# Minibinder variants against a Burkholderiales DUF1840 protein

An isoleucine on a β-strand sits at the center of the modelled binding site on this DUF1840 domain-containing protein from Burkholderiales. Its backbone pairs with a strand of an 84-residue minibinder, and binder side chains gather around it. All structures and outcomes here are computed rather than measured, with each effect judged by comparing predicted interfaces.

Target sequence: MLYKFKSKAGADVIMLQPHGDQALQVLGREPSTTGIFQLSDLPSLIQRAEAAIADEQSAQERAQAEAQAEGRKPPARPEVALRQRLWPLLELMRAAAAAQADVTWGV

Starting binder: SMSLEEILKKAAKFIEEEVYGEPAPEVFSMKIESDKTITGVVGNIKIRVVIDGQYANVRYYFLDEPDKSYVLQLTLKELENYNQ

Co-folded model of the target and the binder:
């Protein structure tokens, strides 16, 4: 199963199911095969995505600093950063907000 | 580890087979643009792959519909494990 996020404002964003599931969860949505990000919700959804990315980065930086201060090896960075996973969808949401359009999938 | 050419071929194969349910496409051309970027014409698509850490960021469009583009992001591990 693949997510295909669409808006007239930009390129379709295609995500594998695990990545799409994570993206929706970060945005406070239940994973679903169909859905819509309405224009009125896009500013808050964009802010939520940006906050989640910033929180992950801050948490990684704190874990690094704590390990270093305690004389431990720094923890491994995640294989894939949340910013990288979310960037195409975040770009589409920003384009949709600017163009006053919805984002849809599965319809 | 995969070469840029192998990455592009696997990405194009994934697009046709998994996204559209079409047969694996034939490669007509490829051009290495840099150590992390390759473009090509494969089957009925023009494709650009940019490597960013553990990701292959893939943009493509159909040759007969060039105004509509698509973005697909796959990890290098997902591509490596995909059927050949």

Mutations are always in the binder, and each trial is built on and compared with the best design so far.

## 1. S69→K/V71→I

Both positions lie on binder strand 5, where S69 pairs backbone to backbone with target D12, and V71 pairs with target D12 and I14 while resting on P88. The calculation favors the double mutation, and it is carried forward.

The pairing and the P88 contact persist, and both new side chains reach target A11. Fuller packing beside the paired strands probably helps, though neither mutation can be credited alone.

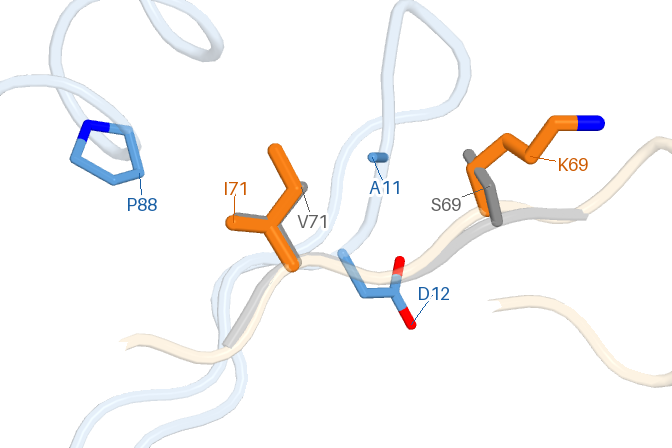
S69→K/V71→I with target A11, D12 and P88, showing old side chains in gray, new ones in orange and target residues in blue. Dashes in these pictures mark polar contacts in a single prediction; the discussion ignores those that don't recur across predictions.

## 2. D52→T

D52, on binder strand 3, hydrogen-bonds through its backbone to target Q84. Threonine is disfavored, so aspartate stays.

T52 has no stable contact with the target. Its side chain branches next to the backbone and may shift the local geometry.

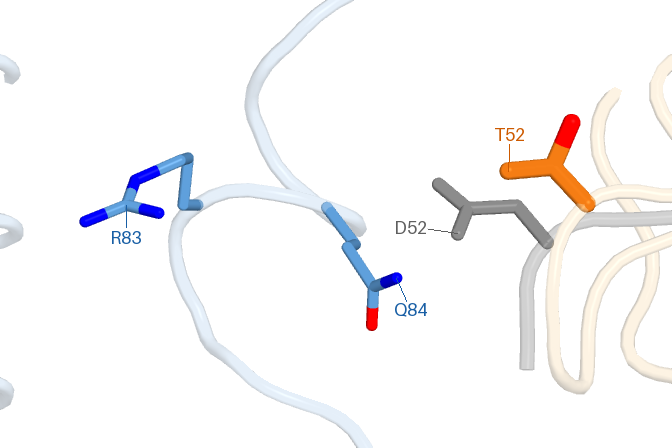
D52→T beside target R83 and Q84.

## 3. F28→E

F28 sits on binder strand 1 without a lasting target contact. This mutation is favored by the calculation and joins the best design so far.

E28 also stays clear of the target, while binder K68 gains a hydrogen bond to the backbone of target G10. The effect may be indirect, as contacts at position 28 do not explain it.

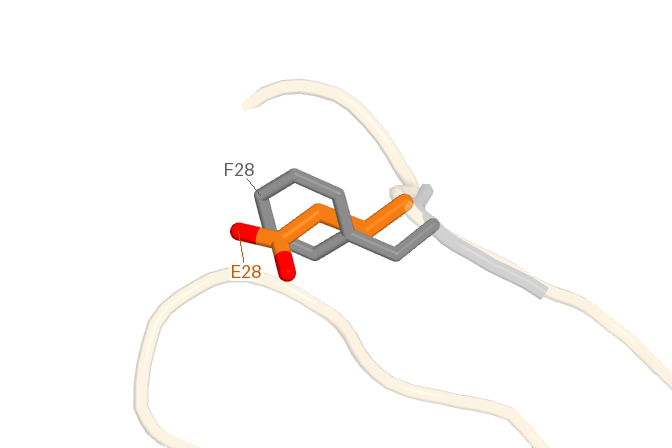
F28→E, with no target residue near enough to draw.

## 4. Q54→N/K69→E

Binder loop residue Q54 grazes target E79 and V80, while K69 lies against target A11 and pairs with D12. The calculation sees little difference, and neither mutation is kept.

N54 hydrogen-bonds to the E79 backbone, and binder D52 gains a salt bridge with target R83. E69 keeps the pairing but leaves A11. These changes may offset one another, or each may matter little.

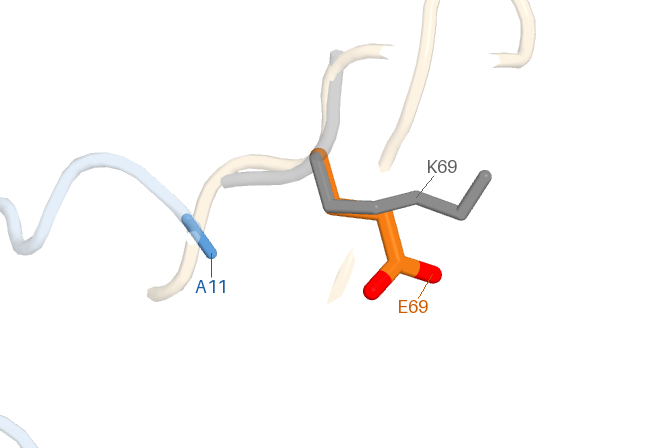
K69→E beside target A11.

## 5. K77→S

K77, on binder helix 2, makes no consistent contact with the target. Serine is neutral in the calculation and is not adopted.

S77 does not engage the target either, so shortening the side chain presumably removes little of value.

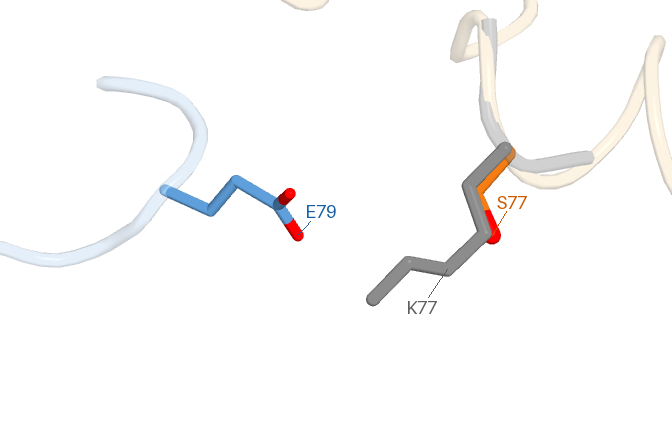
K77→S near target E79.

## 6. Y55→R/K69→M

Y55, on binder strand 4, rests against target V80, and K69 meets target A11 and D12. The pair is strongly disfavored and is dropped.

M69 preserves the contacts of lysine. R55 lies against V80 and target Q84 and hydrogen-bonds to the Q84 backbone, while binder D52 loses its backbone bond to Q84. A positive charge near target R83 and R85 is a plausible liability, but the two mutations are not tested separately.

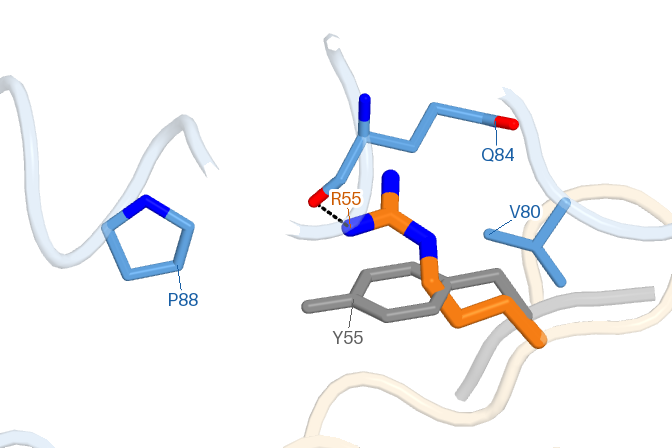
Y55→R among target V80, Q84 and P88.

## 7. D52→E

In the best design so far, binder D52 hydrogen-bonds to target Q84 through both backbone and side chain. The result with glutamate is essentially unchanged, and D52 remains.

E52 retains only the backbone bond, which suggests that the side-chain bond is dispensable.

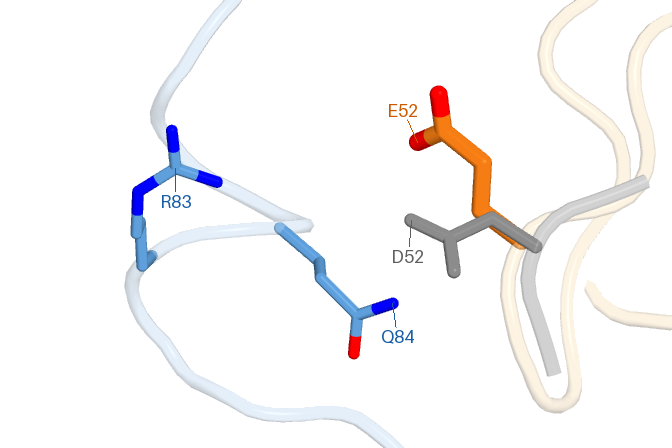
D52→E next to target R83 and Q84.

## 8. K77→H

Histidine replaces binder K77, which has no settled partner on the target. The calculation shows no preference, so lysine stays.

H77 only brushes target E79, probably too lightly to matter.

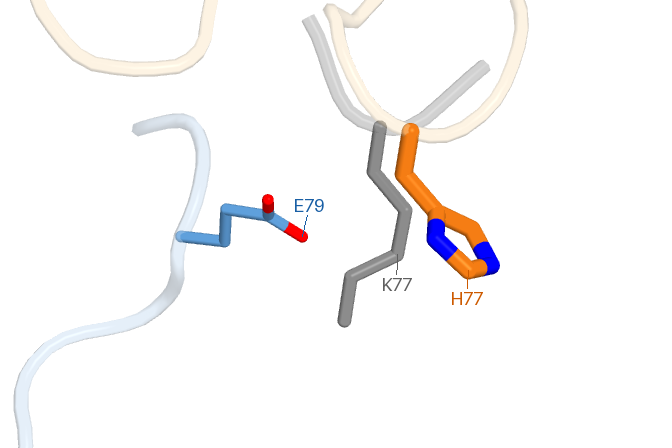
K77→H alongside target E79.

## 9. K69→L

Binder K69 touches target A11 while its backbone pairs with D12. Leucine is neither favored nor disfavored and is left out.

L69 holds the pairing without reaching A11, suggesting that neither this side-chain contact nor the positive charge contributes much.

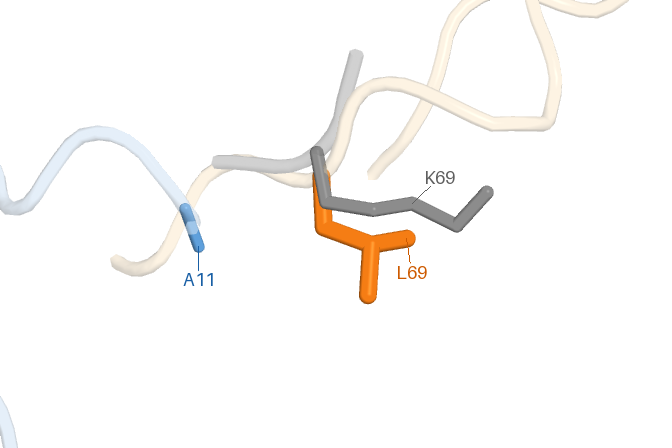
K69→L near target A11.

## 10. Q73→K

Q73, on binder strand 5, pairs with the backbone of target I14, hydrogen-bonds to the backbones of Q84 and R85, and nestles against R85 and P88. The calculation disfavors lysine by a wide margin, and glutamine is retained.

K73 is left with P88 and a hydrogen bond to Q84. Binder D52 loses its bonds to Q84, and binder K68 its bond to target G10, although binder E78 gains a salt bridge with R85. Glutamine's neutral amide can both donate and accept hydrogen bonds, so it likely suits this helix backbone better than lysine, which only donates and brings a positive charge near R85.

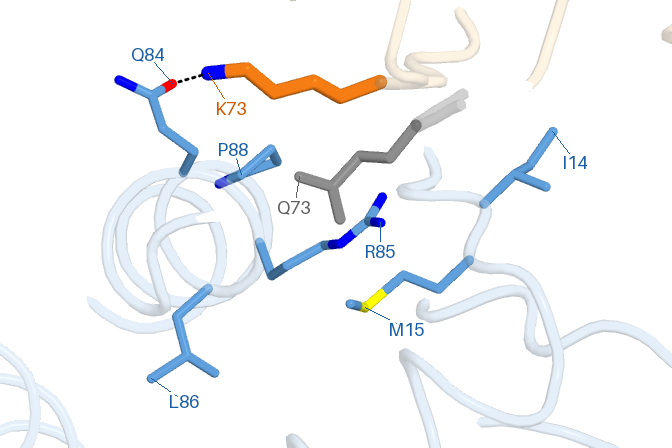
Q73→K surrounded by target I14, M15, Q84, R85, L86 and P88.

## 11. E78→Y

From binder helix 2, E78 leans on target L16 and H19 and hydrogen-bonds to that histidine. The mutation is disfavored and goes no further.

Y78 keeps only L16, and binder Y70 comes away from target I14. The likely cost is at H19, which a flexible carboxylate may engage more readily than a bulky ring can.

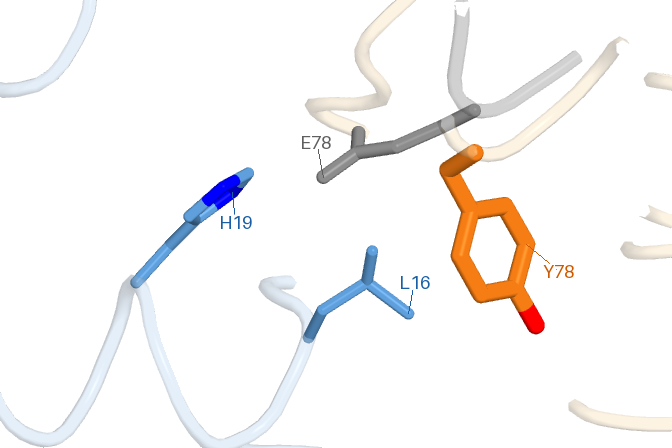
E78→Y facing target L16 and H19.

## 12. D52→N

Binder D52, hydrogen-bonded to target Q84, becomes its uncharged counterpart. The two designs come out about level, and aspartate stays.

N52 merely skims Q84. Neither the charge nor the hydrogen bonds appear essential, so the penalty for threonine more plausibly reflects its branched shape.

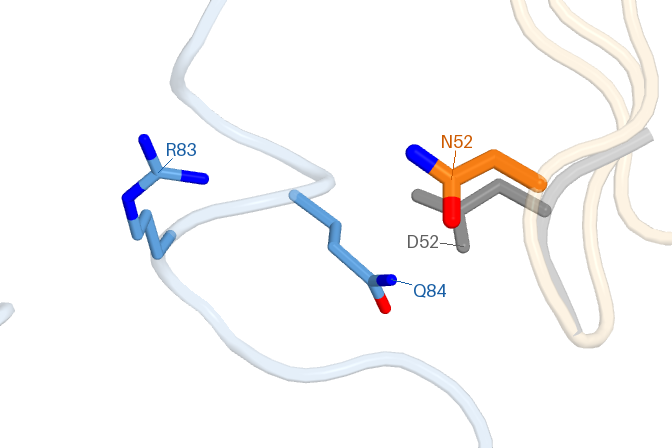
D52→N with target R83 and Q84.

## 13. Y55→L

The ring of binder Y55 sits against target V80. Leucine is favored by the calculation and enters the best design so far.

L55 contacts both V80 and target Q84, although binder Y70 loses touch with target I14. A compact, uncharged side chain seems to fit this junction of loop and helix better than tyrosine or arginine.

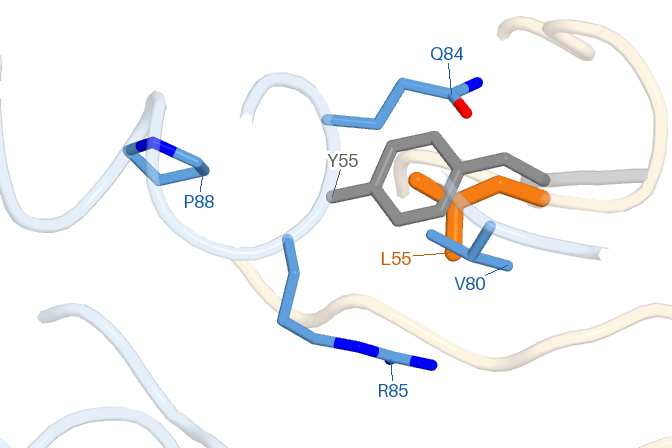
Y55→L among target V80, Q84, R85 and P88.

## 14. K69→T

Threonine takes the place of binder K69, which touches target A11 and pairs with D12. The calculation is indifferent, leaving lysine in place.

T69 keeps only the pairing, and binder Y70 regains target I14. As with leucine here, the backbone appears to matter more than the side chain.

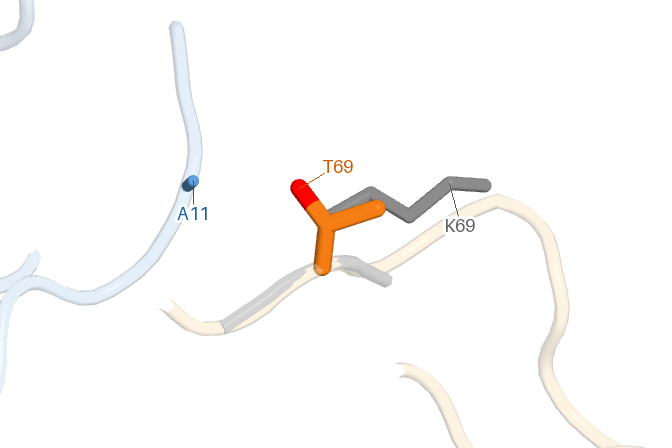
K69→T next to target A11.

## 15. F14→W

F14, on binder helix 1, covers target L2 and L16. Tryptophan makes no appreciable difference and is not carried forward.

W14 covers the same leucines. Binder Y70 regains target I14, while binder V19 loses its backbone hydrogen bond to target K4. Phenylalanine is apparently large enough for this hydrophobic patch.

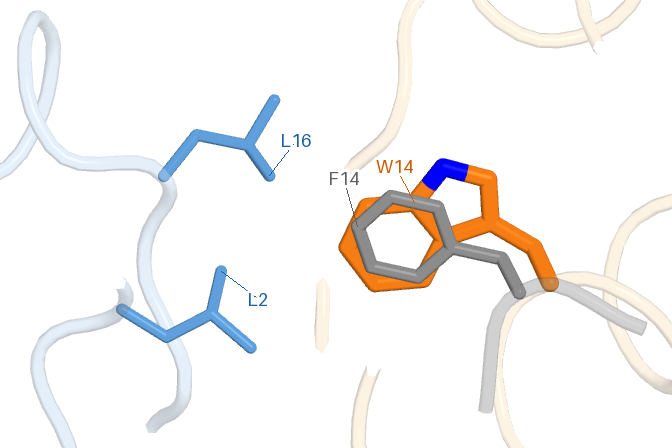
F14→W beside target L2 and L16.

## 16. Y60→V/K69→H

Y60, on binder strand 4, presses against target I14, and K69 contacts target A11 and D12. This combination is heavily disfavored, and both mutations are discarded.

V60 has no steady hold on the target, and H69 touches A11 but no longer pairs with D12. Binder F14, V19 and K68 lose their links to target L2, K4 and G10, respectively, though binder Y70 regains I14. Removing the ring may loosen the region around the paired strands, but histidine could also be responsible.

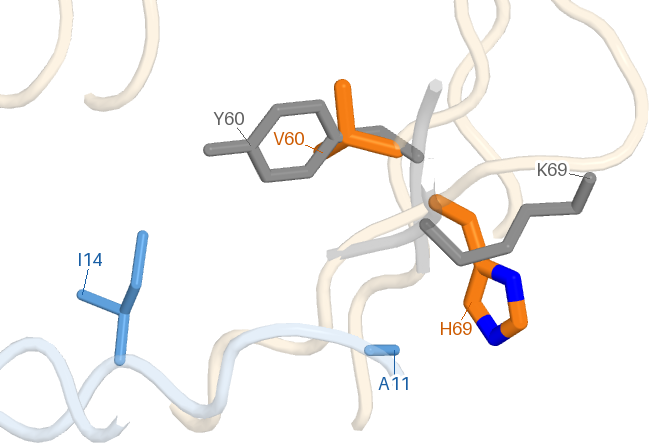
Y60→V/K69→H with target A11 and I14.

## The final design

The best design overall carries F28→E/Y55→L/S69→K/V71→I. The calculation strongly favors it over the start, and its interface is predicted with confidence.

Final binder: SMSLEEILKKAAKFIEEEVYGEPAPEVESMKIESDKTITGVVGNIKIRVVIDGQLANVRYYFLDEPDKKYILQLTLKELENYNQ

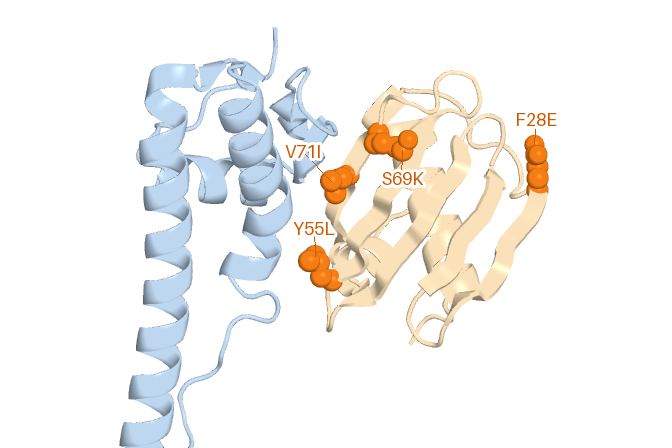
The whole final complex, with the target in pale blue, the binder in pale orange and side chains that differ from the start as orange spheres.

## What this target wants from a binder

The predictions favor a strand that pairs with target D12 and I14 through binder positions 69 and 71. Lysine, leucine and threonine serve about equally at 69. Isoleucine at 71 spans target A11 and P88, although its benefit is never isolated. Hydrophobic side chains flank the pairing: binder V19, Y60 and L72 meet target I14, and an aromatic at binder position 14 covers target L2 and L16. Binder K68 adds a salt bridge with D12.

Toward the target helices, the calculation prefers a compact hydrophobic leucine at binder position 55, a neutral glutamine at 73 for the backbone around target Q84, and glutamate at 78 for target H19. Away from the interface, it favors glutamate over phenylalanine at binder position 28. Position 52 accepts aspartate, glutamate or asparagine. Position 77 tolerates serine and histidine, even though the final model shows K77 in a salt bridge with target E79.

In the binder, the predictions argue against lysine at 73, tyrosine at 78 and threonine at 52. Arginine at 55 and valine at 60 also look best avoided, though each is seen only alongside a mutation at 69.